Computed variants of a nanobody against a DUF3782 domain-containing protein from the TACK group

The target is a DUF3782 domain-containing protein from the TACK group, with this sequence: MLEIYKHALEERGIEPGRVEKFVYIDDGRYYRPGARIEVDVYIHDGKTYLLEVKPRAELEDVEWFYEKAQIVEKILGRKADKLIIVAVNIDREELERAEKLGIDAIYGAVIE
The starting binder is a nanobody, numbered here sequentially along its chain: EVQLVESGGGLVQAGGSLRLSCVASGISIGDFIMAWYRQPPGNERDWVATITPFHTAYADSVKGRFTVSRDNAKNTLYLQMNSLEPEDTATYYCWDLFSEIWGQGTLVTVSS

In silico complex, binder last:
């Protein structure tokens, strides 16, 4: 998935090969017992980026990503320099929400 | 400095209702993940409910009876507790993900 957008990621200073999956299963400490907190993480040269990678990004994905980012920042002890959603397709409403939340978007097409 | 102050606890008969309040200072609660926990006498602290900017979640034992909400203008988190049962007896705490600050708690006693 990330290889498709290698150029766009590199323009943002992200080497796709350094992006790693982070998974935490909450025991109730942060959100609720059993919640799966999954994002992609890039930490290099003093920068921390959190990424959400979806084939299709819908409004719920952007909202949940924004909330997960708070939890992941707390677990990692690092503030994210940028939040990025990477999708093949993104709904118009979701793209607009991402912009309002300050989430950068890399996508192939907008679904109207 | 972040501070959380709980209130609204007391003695109530089974089947009754109470609304707990948590007044926050030093943060804008609308931006953060917050939660209610409870500690029954002689037991560990248990998760009750979580509120995020976009979602709420509840422990199975309180689902349908308890409602978490917030009033951003008053910077106050609420827990509406209906159909109270003796097993709901506990000290109730609000909690903030960002600061990891606990309040001092408010005692709820439910009698038969």
């Amino acid at each position: 998935m990330l290889e498709i957008y290698k150029h766009a990621l590199e323009e943002r200073g992200i080497e796709p090969g350094r992006v790693e999956k982070f998974v935490y299963i909450d025991d109730g400490r942060y959100y609720r017992p059993g919640a799966r907190i999954e994002v992609d993480v890039y930490i290099h040269d003093g920068k921390t980026y959190l990424l959400e990678v979806k084939p299709r990004a819908e409004l719920e994905d952007v909202e949940w990503f924004y909330e997960k980012a708070q939890i992941v920042e707390k677990i990692l002890g690092r503030k994210a320099d940028k939040l990025i959603i990477v999708a093949v397709n993104i709904d118009r409403e979701e793209l607009e929400r991402a912009e309002k939340l300050g989430i950068d978007a890399i996508y192939g097409a907008v679904i109207e | 400095e972040v501070q959380l102050v709980e209130s609204g606890g007391g003695l109530v008969q089974a089947g009754g209702s109470l609304r707990l309040s948590c007044v926050a200072s030093g943060i804008s609660i609308g931006d953060f993940i917050m939660a209610w926990y409870r500690q029954p006498p002689g037991n560990e602290r248990d998760w009750v409910a979580t509120i995020t900017p976009f979602h709420t979640a509840y422990a199975d034992s309180v689902k349908g009876r308890f409602t978490v909400s917030r009033d951003n203008a008053k910077n106050t988190l609420y827990l509406q507790m209906n159909s109270l049962e003796p097993e709901d007896t506990a000290t109730y705490y609000c909690w903030d993900l960002f600061s990891e600050i606990w309040g001092q708690g408010t005692l709820v006693t439910v009698s038969s």
The structures are computed models, and each outcome below is a predicted change in binding; nothing was measured.

The first variant carried P53E, in the CDR2 loop. Affinity for the target after P53E: predicted to be reduced. In the starting design, P53 packed against target E67, a helical residue. The glutamate that replaced it made only slight contact with target Y66 and E67, and the backbone hydrogen bonds from binder D31 and I33 to target Q70 were lost as well. A likely reason is charge, since the substitution set a second negative group beside an acidic target residue. The starting sequence remained the working design.

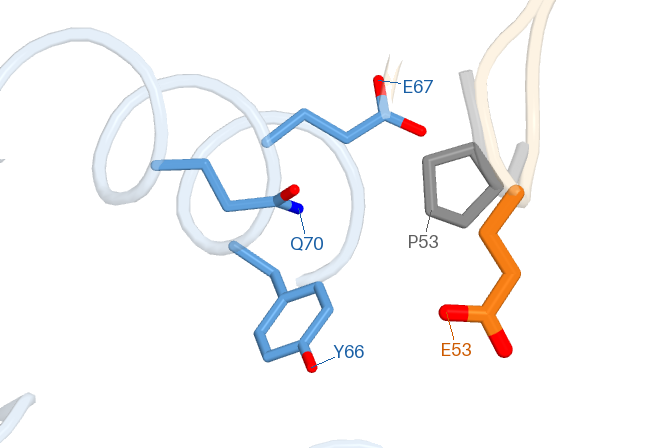
Close-up of P53E, with the old side chain in gray, the new one in orange and target residues Y66, E67 and Q70 in blue. Here and below, any dashes link polar atoms that lie close in one sampled model; the description keeps to bonds found in a majority of the models.

Next came D31Q/L97D, one substitution in CDR1 and one in CDR3. Binding after D31Q/L97D is predicted to be far weaker. D31 had given a backbone hydrogen bond to target Q70, while L97 had packed against target Y30, Q70, I71 and K74. The model did not settle on a reliable position for either new residue, so the new contacts cannot be read. Aspartate is charged and poorly suited to replace a greasy leucine in a packed spot, which may explain part of the loss, but the two substitutions were not separated. The working design did not change.

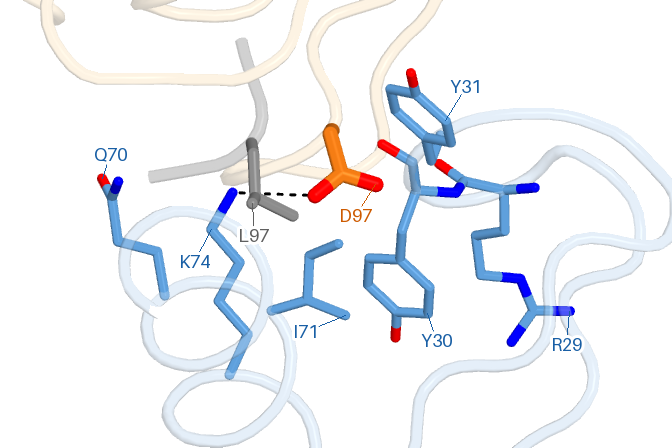
Close-up of L97D, showing target residues R29, Y30, Y31, Q70, I71 and K74.

F54G/T56N changed two CDR2 residues. Variant F54G/T56N is annotated as strongly affinity-lowering, again by prediction. F54 had packed against target E63, Y66, E67 and L101, and its backbone had hydrogen bonded to E67. T56 had made only a slight contact with target Y31. No dependable placement was obtained for the variant. Glycine has no side chain with which to replace the phenylalanine ring, so the loss of that packing is a plausible cause, though the pair was tested only together. The working design was kept.

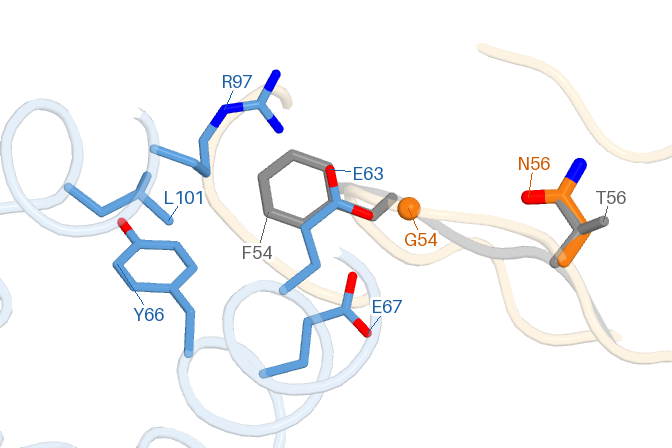
Close-up of F54G and T56N, laid onto the earlier design's pose, with target residues E63, Y66, E67, R97 and L101.

H55R followed, also in CDR2. Next to the running best, the H55R variant is predicted to bind the target about equally well. H55 had hydrogen bonded to target E60 and E67. The arginine instead formed a salt bridge with E67 and packed against target Y31, W64 and E67. The hydrogen bond to E60 was gone, but a positive charge suits this acidic stretch of the target, and the gain may have roughly offset the loss. With no predicted advantage, H55R was not carried forward.

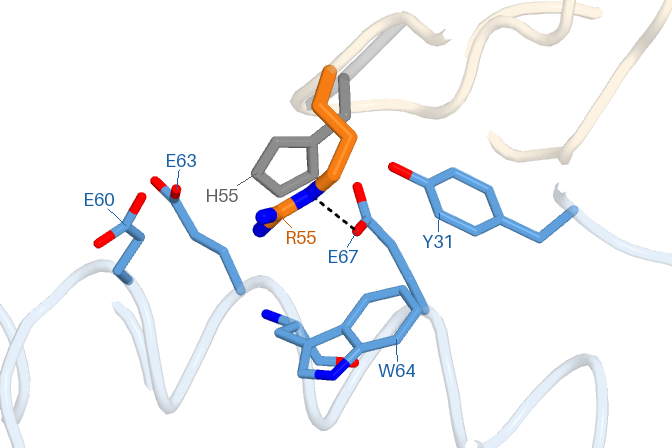
Close-up of H55R, showing target residues Y31, E60, E63, W64 and E67.

T50A/F54Y altered two more CDR2 positions. Scored the T50A/F54Y variant; predicted verdict: strongly detrimental. The side chain of T50 had hydrogen bonded to the backbone of target Y31 and packed against that residue. F54 held the packing described earlier, against E63, Y66, E67 and L101. The variant's pose was too uncertain to show what replaced these contacts. Alanine cannot make the threonine's side-chain hydrogen bond, which may account for some of the loss. How much tyrosine at position 54 contributed is unknown. The working design stood.

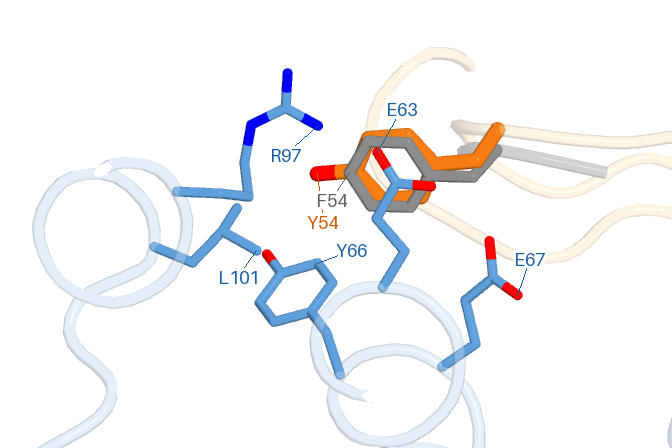
Close-up of F54Y, laid onto the earlier design's pose, with target residues E63, Y66, E67, R97 and L101.

H55P/L97K joined a CDR2 substitution to one in CDR3. Comment attached to H55P/L97K: seems to hurt binding badly, as predicted. H55 had hydrogen bonded to target E60 and E67, and L97 had packed against target Y30, Q70, I71 and K74. Neither replacement was placed with any certainty. Proline's side chain cannot hydrogen bond to the glutamates, and lysine brings a positive charge to a site that includes target K74. Either change could have contributed, and the pair does not say which mattered more. Neither was adopted.

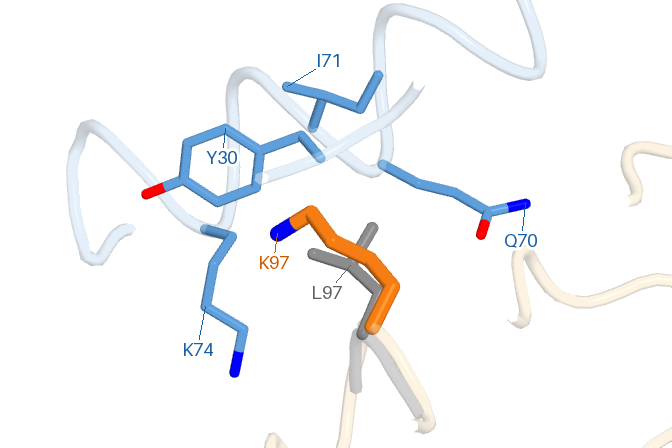
Close-up of L97K, laid onto the earlier design's pose, with target residues Y30, Q70, I71 and K74.

F32T replaced a CDR1 aromatic with a small polar residue. Affinity for the target after F32T: predicted to be improved. F32 had only grazed target Q70, and T32 did the same. Elsewhere, binder A57 began to pack against target Y31, while I33 lost its backbone hydrogen bond to target Q70. These small shifts do not clearly explain the gain. F32T was carried forward, and every later variant was built on a working design that contained it.

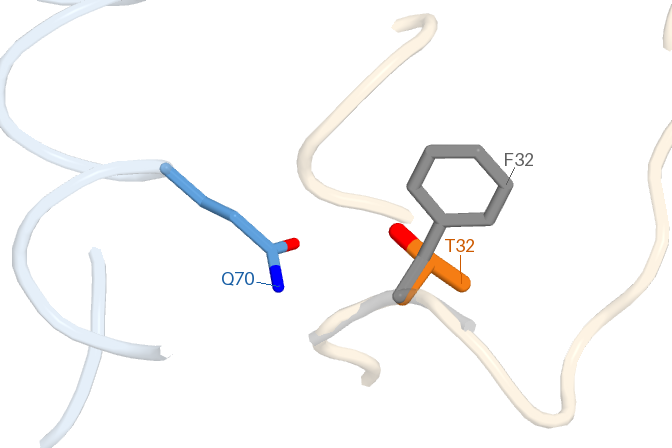
Close-up of F32T, showing target residue Q70.

D31E lengthened a CDR1 acid by one carbon. Binding after D31E is predicted to be about the same. In the new working design, D31 lay lightly against target Y66 and Q70. E31 hydrogen bonded to Y66 and made a backbone hydrogen bond to Q70, while A57 lost its packing against target Y31. The substitution kept the negative charge, which may be why so little changed overall. D31 stayed in the working design.

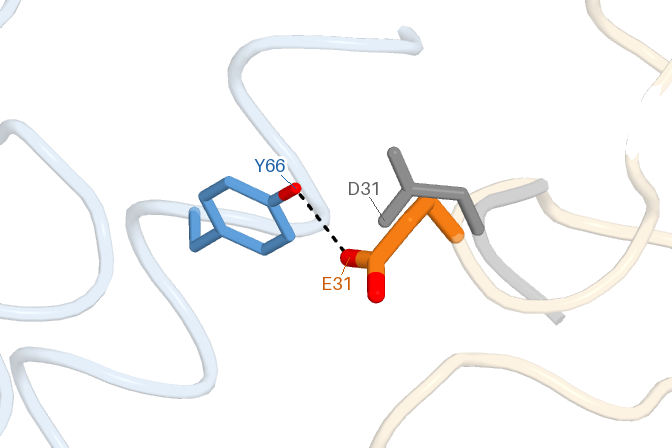
Close-up of D31E, showing target residue Y66.

F54H returned to the aromatic position in CDR2. Variant F54H is annotated as affinity-lowering, a predicted result. F54 packed against target E63, E67 and L101 and made a backbone hydrogen bond to E67. H54 kept all of these contacts and added a further hydrogen bond to E67. The contact list therefore does not explain the loss. One possibility is that the more polar histidine ring is less favorable than phenylalanine in a packed position. F54 was retained.

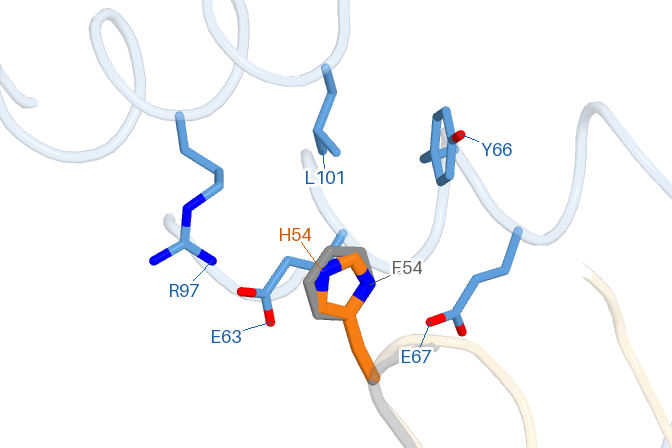
Close-up of F54H, showing target residues E63, Y66, E67, R97 and L101.

H55N shortened the neighboring CDR2 side chain. Next to the running best, the H55N variant is predicted to bind the target far worse. H55 hydrogen bonded to target E60 and E67 and packed against E67. N55 lay only lightly against target Y31 and E67, with no hydrogen bond to either glutamate. P53 also lost its packing against E67, and A57 its packing against Y31. Asparagine is polar but smaller than histidine, so reduced reach is a reasonable explanation. The working design kept H55.

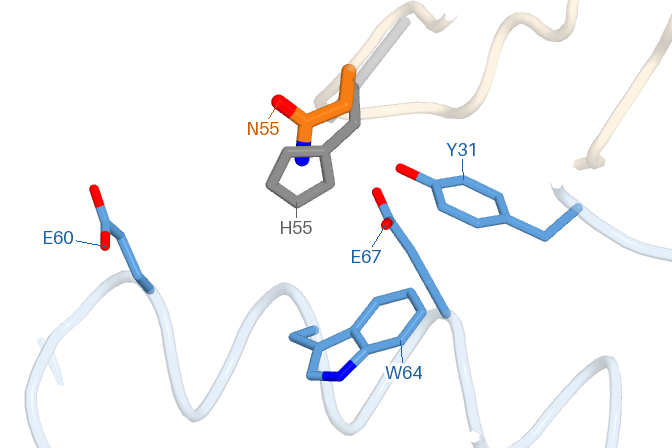
Close-up of H55N, showing target residues Y31, E60, W64 and E67.

P53G removed the proline ring in CDR2. Scored the P53G variant; predicted verdict: detrimental. P53 had packed against target E67. G53 made a backbone hydrogen bond to E67 instead, but A57 no longer packed against target Y31, nor L97 against target K74. Glycine has no side chain to pack and makes a loop more flexible, and either effect could outweigh the new hydrogen bond. P53 remained in the working design.

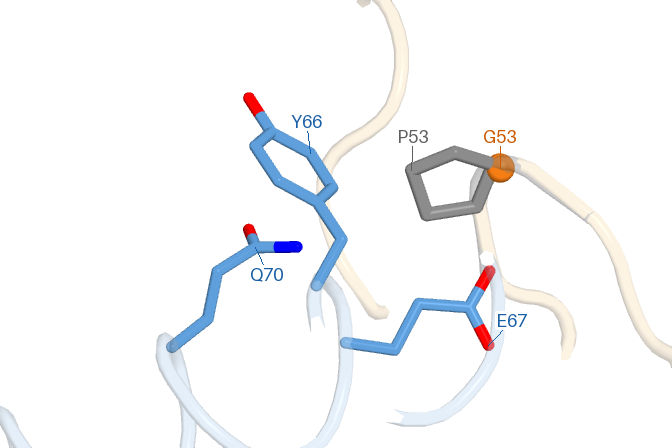
Close-up of P53G, showing target residues Y66, E67 and Q70.

F98W exchanged one large aromatic for another in CDR3. Comment attached to F98W: seems not to matter for binding, by prediction. The contact at this position was a backbone hydrogen bond to target K74, and it was present both before and after the substitution. Because the backbone makes that bond, a change of side chain need not disturb it. The working design kept F98.

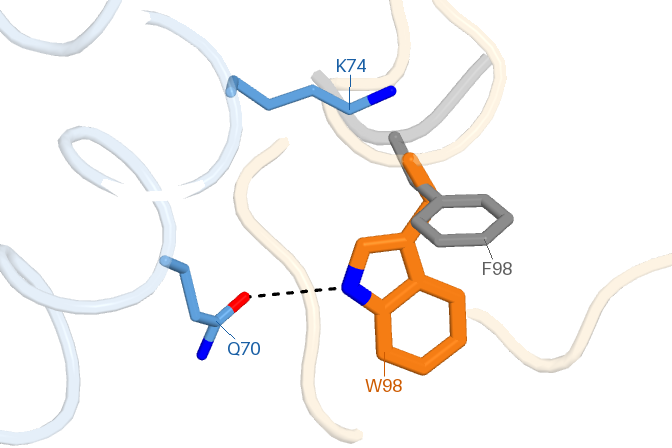
Close-up of F98W, showing target residues Q70 and K74.

T52S/H55F altered two contact residues in CDR2. Affinity for the target after T52S/H55F: predicted to be sharply reduced. T52 had hydrogen bonded to target E67 and packed against Y31 and E67; S52 kept the hydrogen bond but lost the packing. H55 had hydrogen bonded to E60 and E67, whereas F55 packed against target E63, W64 and E67. Binder I33 gained packing against target Y31 and the W47 side chain gained a hydrogen bond to the Y31 backbone, while A57 lost its packing there. Phenylalanine cannot replace histidine's polar contacts with the glutamates, a likely weakness, but the shares of the two substitutions are unresolved. Neither was kept.

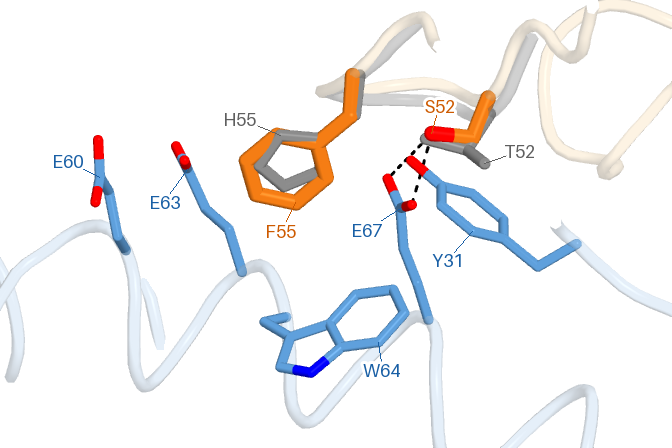
Close-up of H55F and T52S, showing target residues Y31, E60, E63, W64 and E67.

T52I/W95P combined a CDR2 substitution with one in CDR3. Binding after T52I/W95P is predicted to be far weaker. T52 had packed against target Y31 and E67 and hydrogen bonded to E67, while W95 had packed against target Y30. The new residues could not be placed reliably. Isoleucine has no hydroxyl to hydrogen bond with E67, and proline lacks the broad aromatic surface of tryptophan. Both losses are plausible causes, and the pair does not rank them. The working design was unchanged.

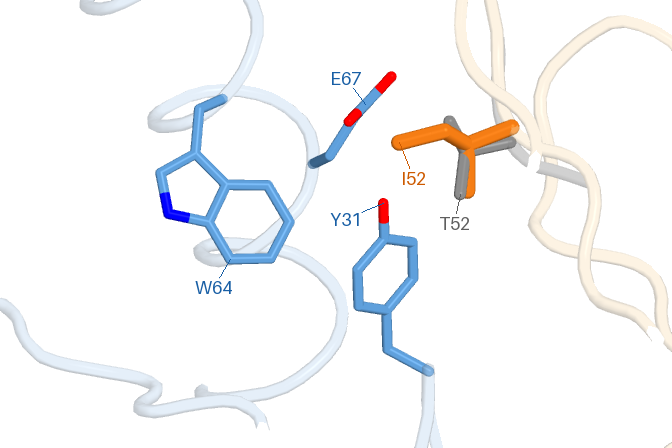
Close-up of T52I, laid onto the earlier design's pose, with target residues Y31, W64 and E67.

T52E/F54Y again paired two CDR2 positions. Variant T52E/F54Y is annotated as strongly affinity-lowering, according to the prediction. T52 had its hydrogen bond to target E67 and its packing against Y31 and E67; F54 packed against target E63, E67 and L101 and gave a backbone hydrogen bond to E67. The model offered no trustworthy view of the replacements. A glutamate at position 52 would bring negative charge close to target E67, a likely source of repulsion. This pair alone leaves the effect of F54Y open. Both original residues stayed.

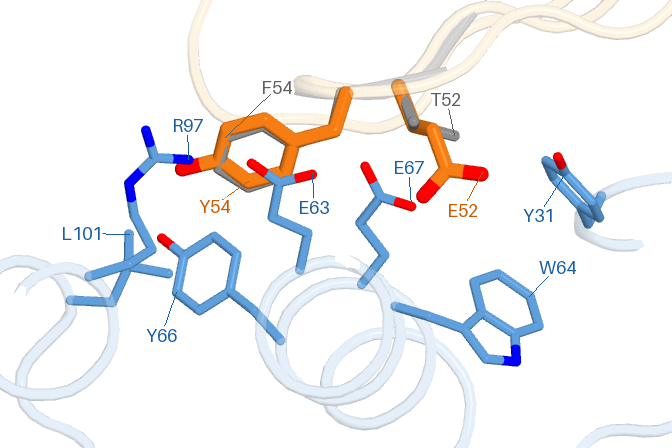
Close-up of F54Y and T52E, laid onto the earlier design's pose, with target residues Y31, E63, W64, Y66, E67, R97 and L101.

T32F/P53I put phenylalanine back in CDR1 and changed the CDR2 proline. Next to the running best, the T32F/P53I variant is predicted to bind the target far worse. F32 grazed target Q70, just as T32 had. I53 packed against target Y66 rather than E67, and A57 lost its packing against target Y31 and R32. T32F simply undid the earlier F32T gain, so some loss was to be expected from that half. The drop looks larger than that step, which hints that P53I also hurt, though it was not tested alone. T32 and P53 were kept.

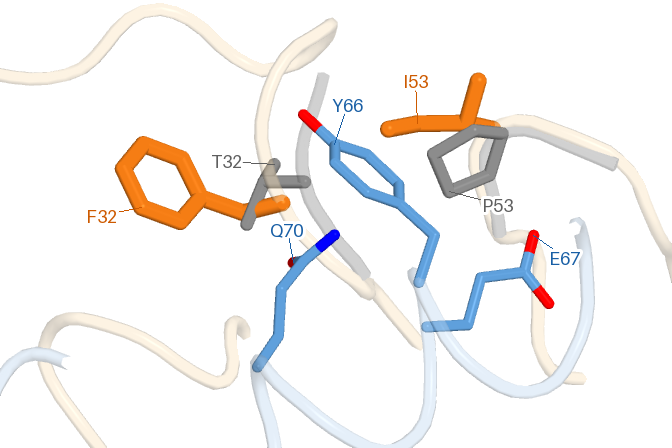
Close-up of P53I and T32F, showing target residues Y66, E67 and Q70.

T52E was then tried by itself. Scored the T52E variant; predicted verdict: strongly detrimental. The threonine's hydrogen bond to target E67 and its packing against Y31 and E67 were again at stake, and the pose of the glutamate was again unreliable. With no other substitution present, the predicted loss belongs to this one. Repulsion between two acids remains the simplest inference. It also suggests that T52E accounted for at least part of the loss seen with T52E/F54Y. T52 stayed in place.

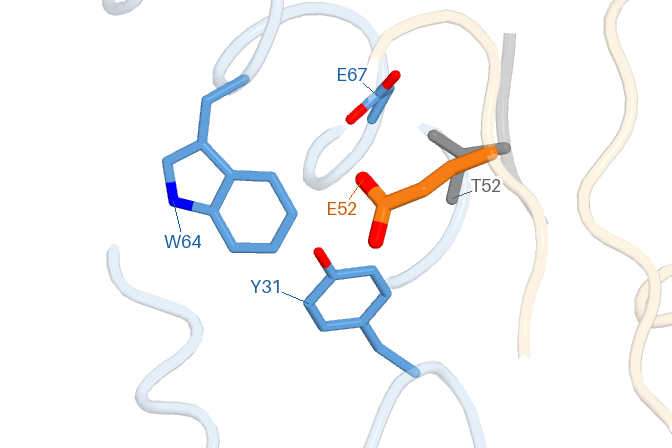
Close-up of T52E, laid onto the earlier design's pose, with target residues Y31, W64 and E67.

T32D/T52E added a CDR1 acid to that same CDR2 substitution. Comment attached to T32D/T52E: seems to hurt binding badly, again a prediction. T32 had made only slight contact with target Q70, while T52 made the contacts with Y31 and E67 already described. Neither new side chain was positioned with confidence. T52E was sharply unfavorable on its own, so it probably explains much of this result, and nothing firm can be said about T32D. The working design was left alone.

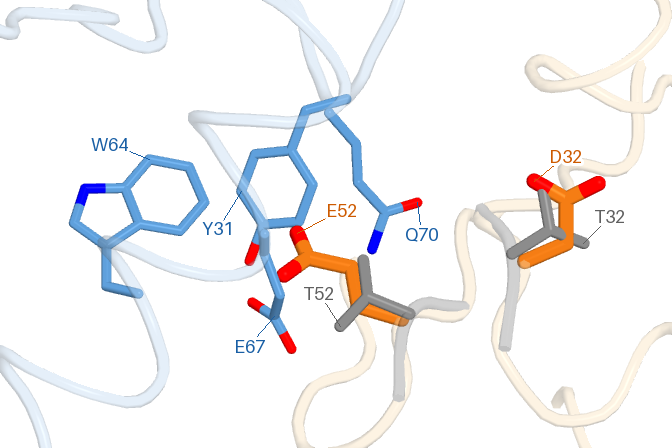
Close-up of T52E and T32D, laid onto the earlier design's pose, with target residues Y31, W64, E67 and Q70.

G30A/E100D made two small changes, one in CDR1 and one in CDR3. Affinity for the target after G30A/E100D: predicted to be improved. Position 30 had no steady contact with the target before or after. E100 had formed a salt bridge with target K74 and packed against it; D100 formed its salt bridge with target R29 and still packed against K74. A57 lost its packing against target Y31. Aspartate keeps the negative charge that suits this basic pair, but the contacts do not show why the shorter acid should be better, and G30A may have contributed. Both substitutions were carried into the working design.

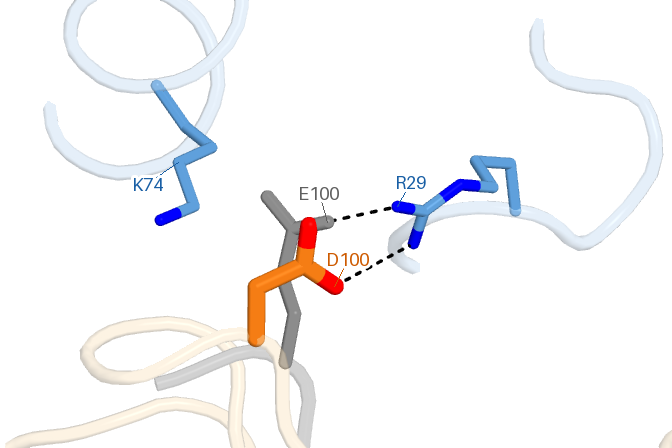
Close-up of E100D, showing target residues R29 and K74.

The best design overall was therefore the starting nanobody with F32T, G30A and E100D, predicted to bind far better than the start: EVQLVESGGGLVQAGGSLRLSCVASGISIADTIMAWYRQPPGNERDWVATITPFHTAYADSVKGRFTVSRDNAKNTLYLQMNSLEPEDTATYYCWDLFSDIWGQGTLVTVSS

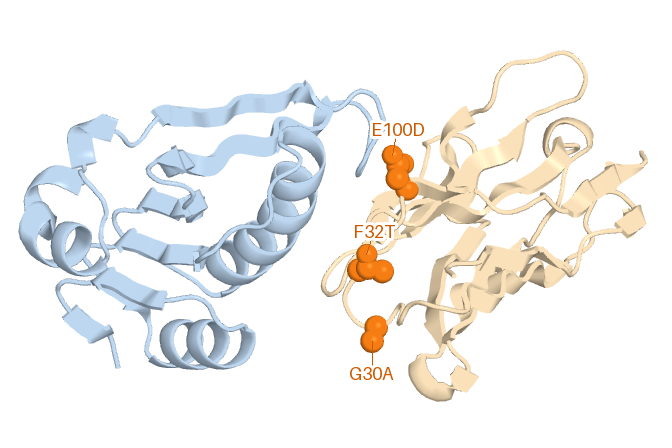
The whole final complex, with the target in pale blue, the binder in pale orange and the side chains that differ from the start as orange spheres.

What this target wants from a binder, as far as these predictions go, is a CDR2 loop matched to an acidic helical surface and a CDR3 loop that combines greasy packing with a negative charge. At position 52 the predictions favor threonine, which both hydrogen bonds to target E67 and packs beside it. Glutamate there was clearly unfavorable; serine and isoleucine appeared only in losing pairs. Position 53 favors proline over glutamate or glycine, and probably over isoleucine. Position 54 favors phenylalanine: histidine was predicted to be worse even with its contacts intact, while glycine and tyrosine failed only in company. Position 55 needs a side chain that can reach and engage the target's glutamates. Histidine and arginine served about equally well in the predictions, asparagine did not, and proline and phenylalanine remain doubtful.

In CDR3, leucine at 97 packs against target Y30, Q70, I71 and K74, and both charged replacements appeared in losing pairs. An acid at 100 suits target R29 and K74, with aspartate possibly preferable to glutamate. Position 98 contributes through its backbone and accepted either large aromatic. In CDR1, position 31 accepted either acid, and threonine at 32 was predicted to be better than phenylalanine for reasons the contacts leave unclear. The threonine at 50 and the tryptophan at 95 also touch the target, but they were changed only alongside other residues, so keeping them is the cautious choice. Above all, the predictions advise against placing negative charge next to target E67, and against trading a well-packed side chain for one that merely adds a hydrogen bond.